Side chains at a minibinder interface with a sulfur carrier protein

The surface this binder covers on the bacterial molybdopterin synthase sulfur carrier subunit runs across several strands, their neighboring loops and short helices, and out along the C-terminal tail. It mixes hydrophobic side chains with patches of positive and negative charge.

The target sequence: MADTATVRIPTPLRTLTGGQDEVKAAGGTVGELIENLEKSYPGIRDRLLDEKGVRRFVNIFVGDEDIRFLDGLKTPVKGGDQVAIVPAIAGG

The starting minibinder, 85 residues long: GMITRFAVLPLLDREDRRLARKALIILTDGMLSPRALRILQRFRRRLRRVVRRIPDDDARAFLRAVERHIERVKAAIASGRADPQ

Backbone model:
């Protein structure tokens, strides 16, 4: 079983990933996946997490569901899964 | 100001959250395609029902963002600047 997921990187974060709109990341849970993303793309963890967990204005989807409706950072991630990061949209 | 989408998702059922995910990606990435328009128009209808039942500032702000982007896609299509799908 491949243990990497495809992570969709939103436009505002692509400066951290060298312009890539998708990257591969390992991790058995969302939390592990984010720590592994940080190793490859320094600064990305702080855009997603704060001291309480996933930042209030960030959505992280595994498949079609926001992890807040699953197990949060402990949500299982399998090889081949799709993970989407959606940061807050800045308003006027 | 920041528009929070987190506060809106608990107001939606699971199928509407799946549609919201697609809408959020469209808004975040600024997609201008006929597919984006169809998804946003479907989601706008569902989000309007929520806003009518439960007055919520975040839900209203999300609806305005959806409506603004729908107009952007319509304009792009009309001017030949839209993406092909």
């Amino acid at each position: 079983m491949a243990d990497t997921a495809t992570v969709r990187i939103p436009t505002p974060l692509r400066t951290l990933t060298g312009g890539q709109d998708e990257v591969k990341a390992a991790g058995g849970t969302v939390g592990e996946l984010i720590e592994n993303l940080e190793k490859s793309y320094p600064g990305i963890r702080d855009r997603l997490l704060d001291e309480k967990g996933v930042r209030r204005f960030v959505n992280i989807f595994v498949g079609d569901e926001d992890i807040r409706f699953l197990d949060g950072l402990k949500t299982p991630v399998k090889g081949g899964d799709q993970v989407a990061i959606v940061p807050a949209i800045a308003g006027g | 100001g920041m528009i929070t989408r987190f506060a809106v998702l608990p107001l939606l059922d699971r199928e509407d959250r799946r549609l919201a995910r697609k809408a959020l990606i469209i808004l975040t990435d600024g997609m201008l395609s006929p597919r984006a328009l169809r998804i946003l128009q479907r989601f706008r209808r569902r989000l309007r029902r929520v806003v009518r039942r439960i007055p919520d500032d975040d839900a209203r702000a999300f609806l305005r963002a959806v409506e603004r982007h729908i107009e952007r896609v319509k304009a792009a299509i009309a001017s030949g600047r839209a993406d092909p799908q």

All structures and binding effects here are computed, and none is measured in an experiment. In each step, a script substitutes one or two binder residues in the running best, and the variant is ranked against it.

Q: What does Thr4→Asp do? Thr4 sits in the binder's opening loop, against the target's Phe57.

A: It brings a large predicted gain and becomes the running best. Asp4 keeps that contact and adds a salt bridge to target Arg56, while binder Arg5 gains hydrogen bonds to the target's Asn59 and Phe57 backbone. The new charge pair probably helps seat this whole stretch.

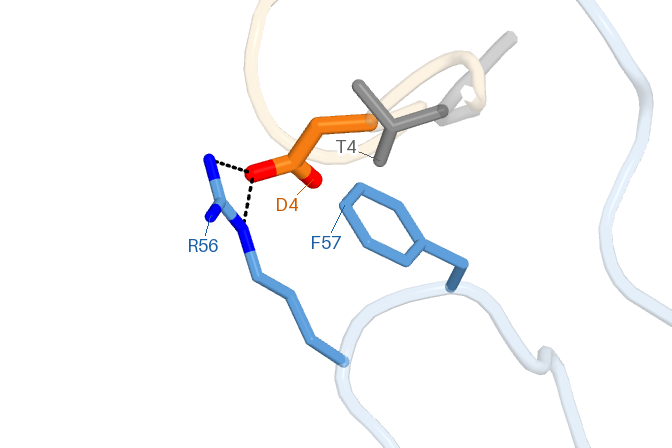
Thr4→Asp beside target Arg56 and Phe57, with the old side chain gray, the new one orange and target residues blue. These views use one predicted model apiece and draw its polar contacts as dashes; some don't hold up in repeat predictions, and the text doesn't count them.

Q: How does Arg14→His/Arg17→His fare? In the binder's second helix, Arg14 only grazes target Glu65, while Arg17 forms a salt bridge with it and rests on target Phe69.

A: The modelled interaction gets much weaker. Both histidines hydrogen-bond to Glu65, and His17 still meets Phe69. Histidine is shorter and mostly neutral, so it likely makes a poor stand-in for arginine opposite an acid.

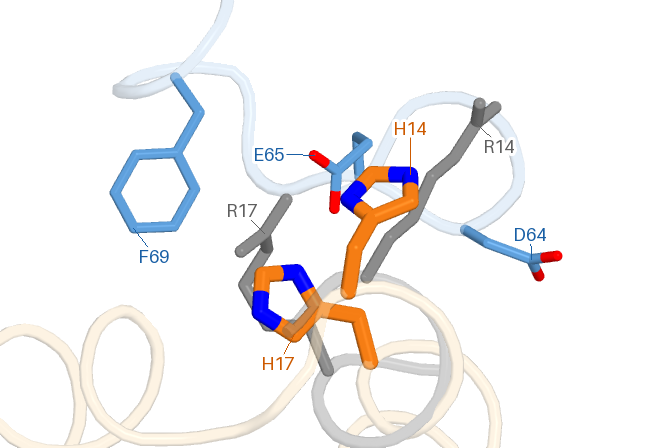
Arg14→His/Arg17→His near target Asp64, Glu65 and Phe69.

Q: What about Asp29→Glu? Asp29, also in the second helix, forms salt bridges with the target's Arg8 and Arg14 and hydrogen-bonds to the side chain and backbone of its Thr11.

A: Predicted binding is greatly reduced. Glu29 holds Thr11 and Arg14 but lets go of Arg8, and binder Phe6 and Leu24 lose some packing. The charge is the same, which suggests that the extra length disturbs the fit.

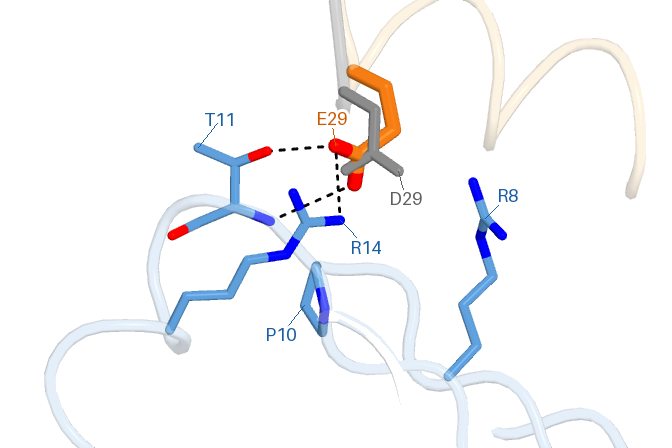
Asp29→Glu among target Arg8, Pro10, Thr11 and Arg14.

Q: What follows from Phe6→Arg/Ile25→Trp? Phe6, in the first helix, lies against the target's Asp66, Arg68 and Phe69. Ile25, in the second, touches target Arg8.

A: The variant is predicted to bind worse. Arg6 puts a positive charge near the target's Arg56 and Arg68. Trp25 covers the target's Arg8 and Pro10, but binder Asp29 loses its bridge to Arg8. Either repulsion or the bulky ring could be responsible.

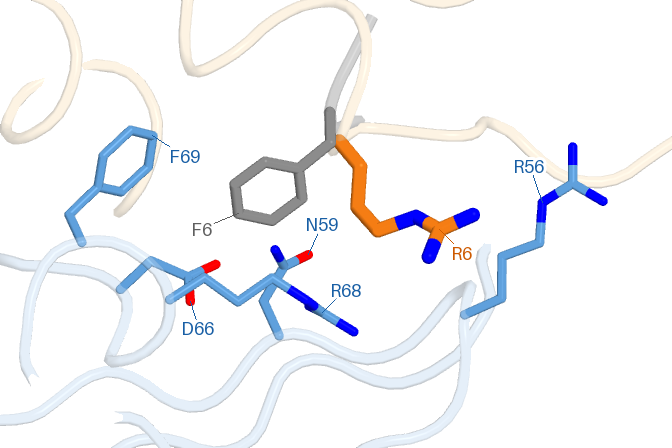
Phe6→Arg with target Arg56, Asp66, Arg68 and Phe69.

Q: Where does Ile3→Val/Arg17→Gly land? Ile3 lies along Ile89, Ala90 and Gly91 of the target's tail, with a backbone hydrogen bond to Ile89. Arg17 holds target Glu65 and Phe69.

A: Far behind in the prediction. The binder cannot be placed reliably, so there are no new contacts to read. Glycine removes the charged side chain and tends to loosen helices, a plausible cause, though the smaller valine may contribute.

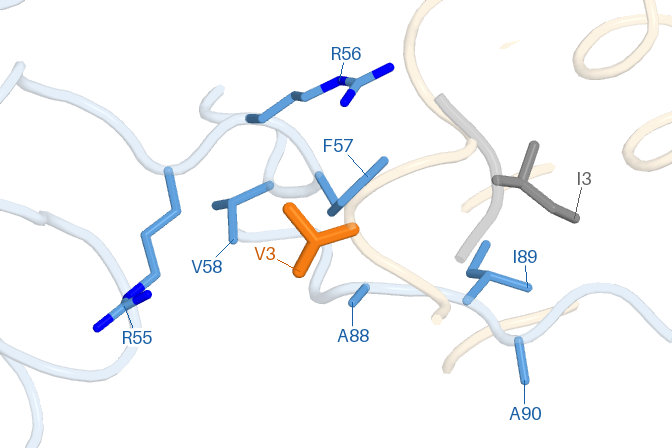
Ile3→Val laid onto the earlier design's pose, near target Phe57, Ala88, Ile89 and Ala90.

Q: What happens with Asp4→Asn/Arg5→Phe? Asp4 pairs with target Arg56 and touches Phe57. Arg5, in the first helix, hydrogen-bonds to the target's Asn59 and its backbone at Phe57, Val86 and Pro87, and leans on its Ile89.

A: The result is a predicted loss. Asn4 keeps only the Phe57 contact, and Phe5 merely brushes Asn59. Removing the salt bridge, the hydrogen bonding at position 5, or both probably accounts for it.

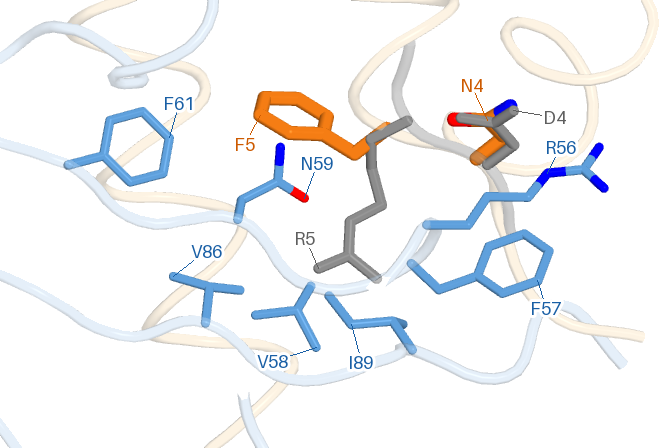
Asp4→Asn/Arg5→Phe near target Arg56, Phe57, Asn59 and Val86.

Q: How about Arg17→His/Arg68→Leu? Arg17 engages target Glu65 and Phe69, while the binder's Arg68, in its fourth helix, hydrogen-bonds to the backbone of target Gly91.

A: This pair is predicted to bind much worse. His17 touches both partners but trades the salt bridge for a hydrogen bond, and Leu68 makes no lasting contact. A second large loss involving His17 points toward the missing charge, without isolating it.

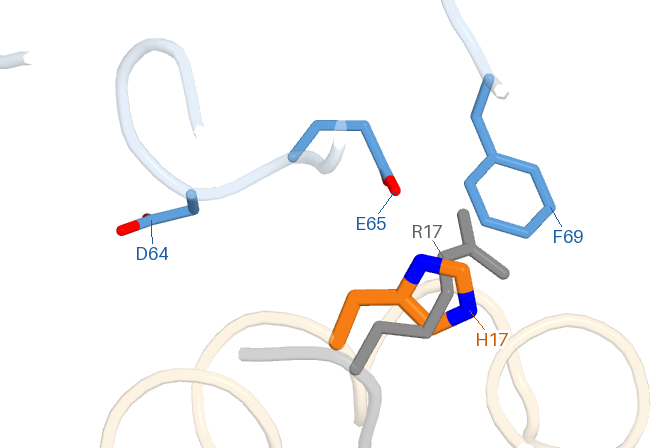
Arg17→His beside target Asp64, Glu65 and Phe69.

Q: What does Leu24→Phe change? Leu24 extends from the second helix onto the target's strand residues Phe61 and Val86.

A: Predicted binding is sharply reduced. Phe24 keeps both contacts and reaches target Asn59, but binder Ile3 loses its packing against target Ile89 and Ala90. The rigid ring may be hard to accommodate without shifting the tail.

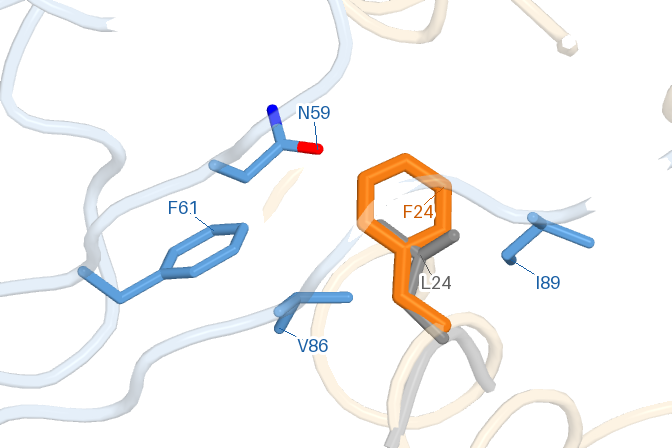
Leu24→Phe with target Asn59, Phe61, Val86 and Ile89.

Q: And Gly1→Leu? The binder's first residue shares a backbone hydrogen bond with target Gly91.

A: The modelled interaction gets weaker. Leu1 preserves that bond and adds no contact of its own. Binder Leu27 and Thr28 come off target Ile89, and Thr28 picks up target Pro12. The local contacts offer no clear explanation.

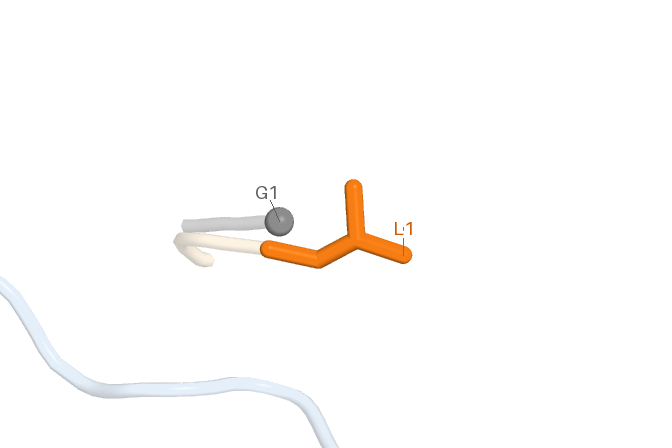
Gly1→Leu, with no target residue close enough to draw.

Q: What comes of Met2→Pro/Arg5→Thr? Met2, in the opening loop, touches the target's Phe57, Ala88 and Ala90. Arg5 bonds to target Asn59 and the nearby backbone, and contacts target Ile89.

A: Predicted binding is improved, and both substitutions join the running best. Pro2 keeps just Phe57 and Thr5 just the Asn59 hydrogen bond, while binder Phe62 now meets Ile89. The shorter contact list does not explain the gain. Proline may steady the loop, but neither substitution is tested alone.

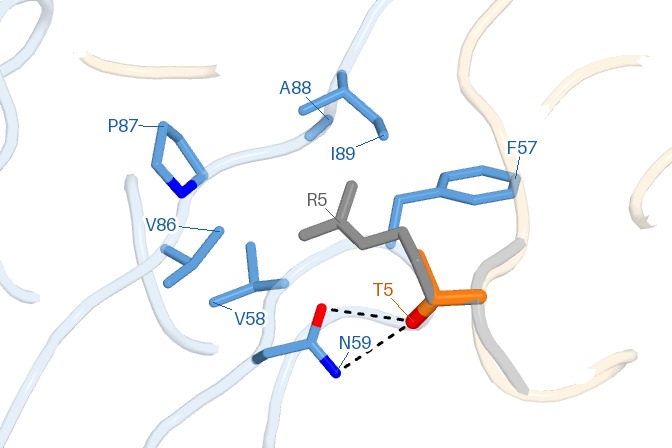
Arg5→Thr near target Phe57, Asn59, Val86, Pro87 and Ile89.

Q: How does Asp29→Glu do in this new background? Asp29 still links the target's Arg8, Thr11 and Arg14.

A: It comes out behind in the prediction. Glu29 again retains Thr11 and Arg14 while losing the bridge to Arg8. This polar site seems to suit the shorter acid.

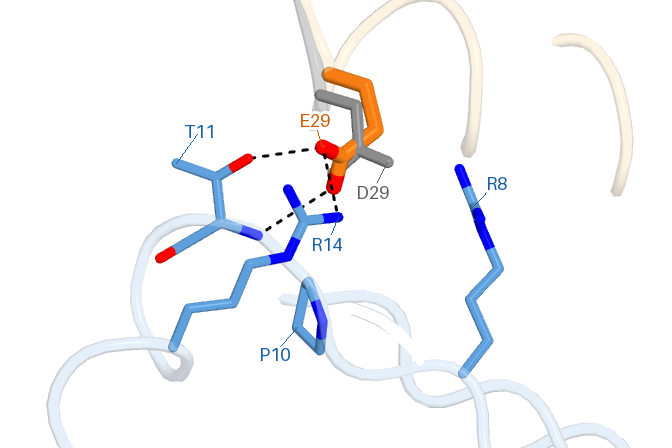
Asp29→Glu beside target Arg8, Pro10, Thr11 and Arg14.

Q: What of the combination Leu27→Ile/Asp29→Glu? Leu27, in the second helix, now only skims target Ile89, and Asp29 has the same partners as before.

A: Predicted binding is reduced. Ile27 hardly touches Ile89 either, and this time Glu29 keeps both salt bridges and the Thr11 bonds. The contacts leave the loss unexplained. Glutamate may make them at some cost in strain, or the branched isoleucine may suit the helix less well.

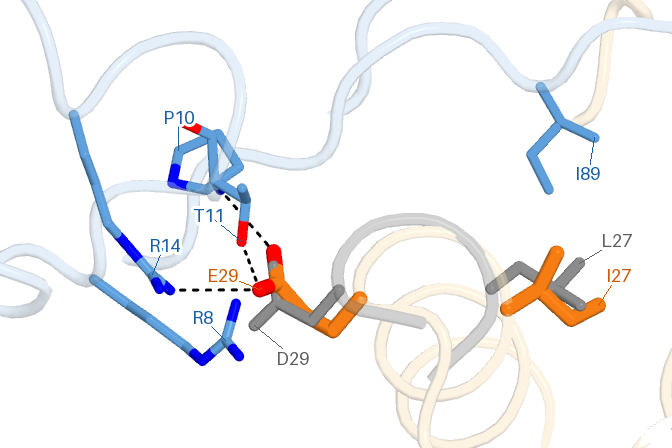
Leu27→Ile/Asp29→Glu with target Arg8, Thr11, Arg14 and Ile89.

Q: What is the effect of Ile3→Glu? Ile3 runs beside the target's tail from Ile89 to Gly91, bonded backbone to backbone with Ile89.

A: A large predicted loss. Glu3 gives up the packing and the backbone bond, leaving a faint touch on Gly91. A charged side chain probably prefers water to this nonpolar stretch, drawing the backbone away with it.

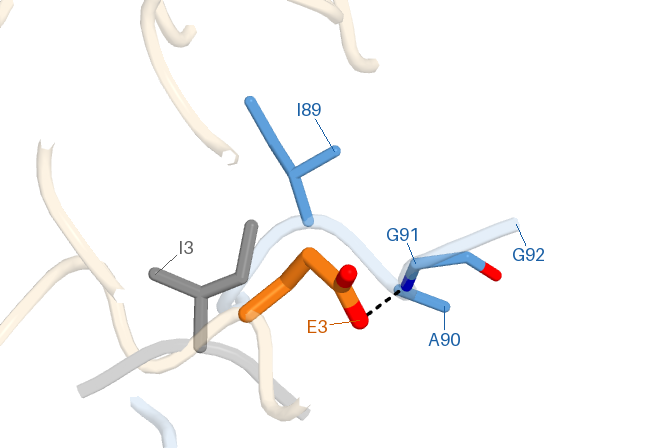
Ile3→Glu along target Ile89, Ala90, Gly91 and Gly92.

Q: How does Arg14→Lys/Asp29→Leu compare? In the running best, binder Arg14 forms a salt bridge with target Glu65. Asp29 holds the target's Arg8, Thr11 and Arg14.

A: The modelled interaction becomes far weaker. Lys14 finds no stable partner, and Leu29 scarcely reaches the target's Arg14. Leucine's side chain can make none of aspartate's polar bonds, a likely cost, although lysine may share the blame.

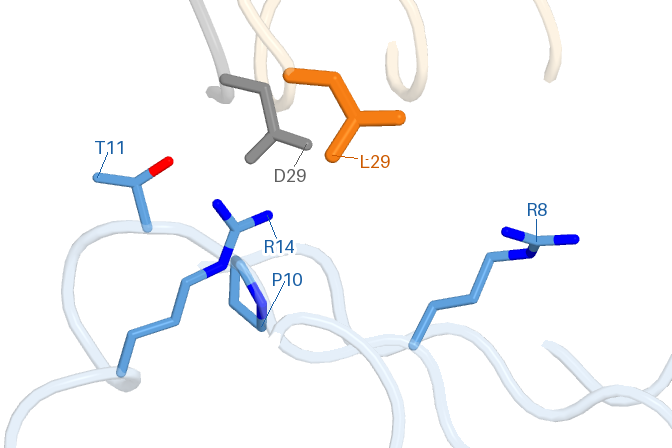
Asp29→Leu among target Arg8, Pro10, Thr11 and Arg14.

Q: What about Asp29→Pro/Asp58→Asn? Asp29 occupies that same polar site, whereas Asp58, in the fourth helix, has no persistent contact with the target.

A: The variant falls far behind in the prediction. Pro29 rests against target Thr11 with no salt bridges or hydrogen bonds, and Asn58 remains off the interface. Losing those bonds is the likelier cause, and proline may also distort the helix.

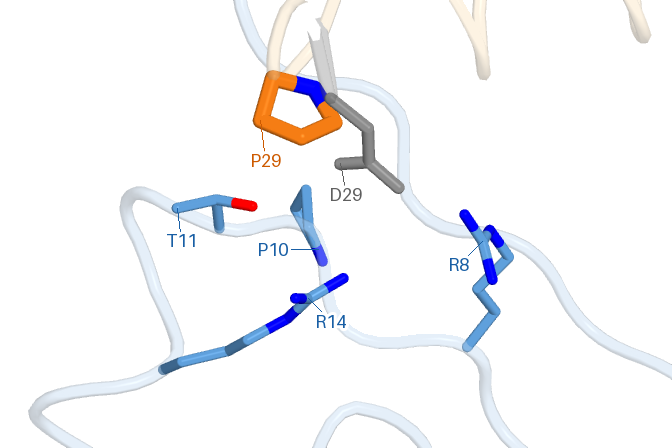
Asp29→Pro near target Arg8, Pro10, Thr11 and Arg14.

Q: Where does Pro10→Gln/Leu24→Met rank? The binder's Pro10, in its first helix, touches target Phe69. Leu24 sits on target Phe61 and Val86.

A: It comes out ahead in the prediction and becomes the running best. Gln10 keeps the Phe69 contact, Met24 adds target Asn59 and Ile89 to leucine's partners, and binder Leu9 reaches Phe61. Flexible methionine may fill a space that phenylalanine fits poorly, and replacing proline may ease the helix. Their contributions cannot be separated.

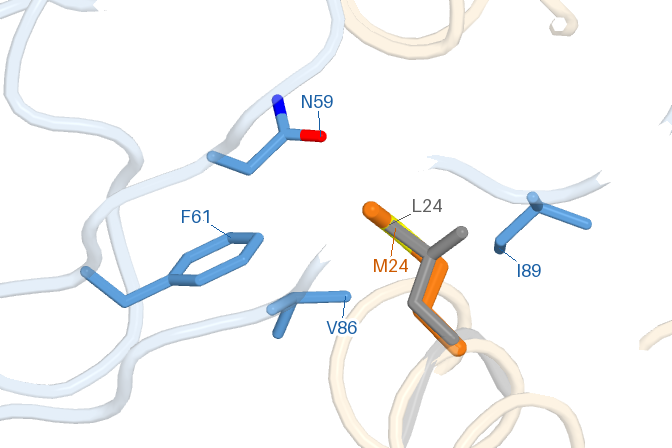
Leu24→Met with target Asn59, Phe61, Val86 and Ile89.

Q: What does Arg21→Phe do? Arg21, in the second helix, lies against the target's Phe61 and Asp64 and hydrogen-bonds to its Gly63 backbone.

A: Predicted binding is essentially unchanged, so the running best keeps arginine. Phe21 retains the packing and adds target Ala84, and binder Arg14 pairs with Asp64. However, the Gly63 bond goes, as do binder Asp29's bonds to target Thr11. Gains and losses may roughly cancel.

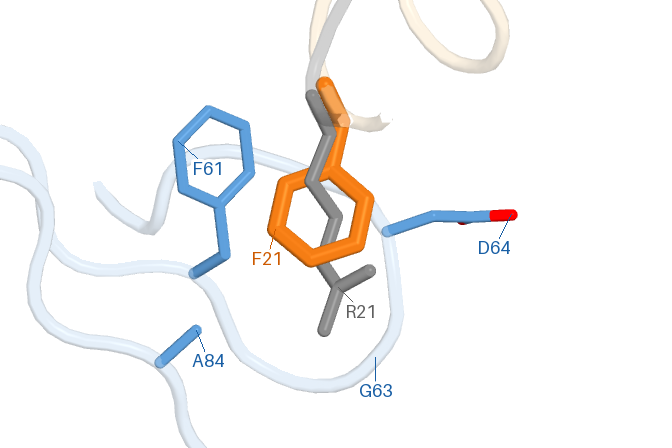
Arg21→Phe beside target Phe61, Gly63, Asp64 and Ala84.

Q: How does Arg17→Tyr fare? Arg17 still pairs with target Glu65 and lies against target Phe69.

A: It is predicted to bind far worse, and no trustworthy arrangement of the complex emerges. Tyrosine could in principle pack against a ring, but it cannot form the salt bridge. This single substitution supports the inference that arginine's charge and reach matter here.

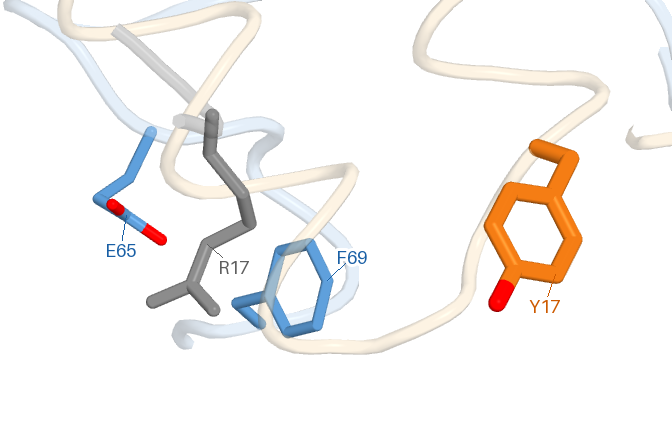
Arg17→Tyr laid onto the earlier design's pose, with target Glu65 and Phe69.

The overall best carries Met2→Pro/Thr4→Asp/Arg5→Thr/Pro10→Gln/Leu24→Met. It is predicted to bind far better than the start, with a confidently modelled interface.

Its sequence: GPIDTFAVLQLLDREDRRLARKAMIILTDGMLSPRALRILQRFRRRLRRVVRRIPDDDARAFLRAVERHIERVKAAIASGRADPQ

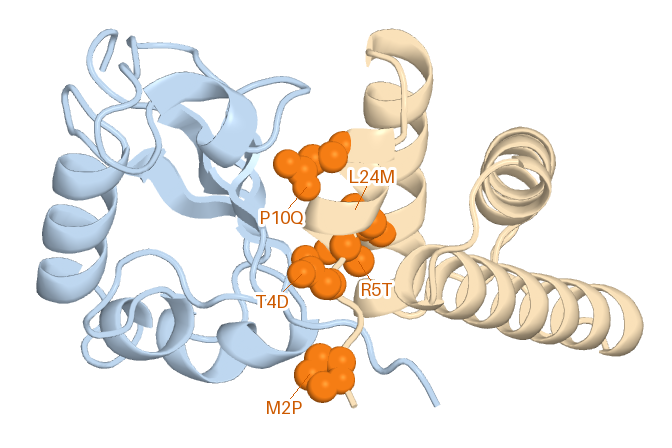
The whole final complex, with the target pale blue, the binder pale orange and side chains that differ from the start as orange spheres.

Against this target, the predictions favor well-placed charges on the binder: Asp4 opposite target Arg56, Arg17 across target Glu65 and Phe69, and the short Asp29 among target Arg8, Thr11 and Arg14. They also favor nonpolar Ile3 along the target's tail. With support only from paired substitutions, they favor flexible Met24 over target Phe61 and Val86, aromatic Phe6 by target Arg68 and Phe69, and Pro2 together with Thr5, which hydrogen-bonds to target Asn59. Binder position 21 accepts either arginine or phenylalanine.

On the binder, the predictions argue against replacing Arg17, lengthening or neutralizing Asp29, and placing an acid at position 3, leucine at 1, a rigid ring at 24 or, probably, a positive charge at 6.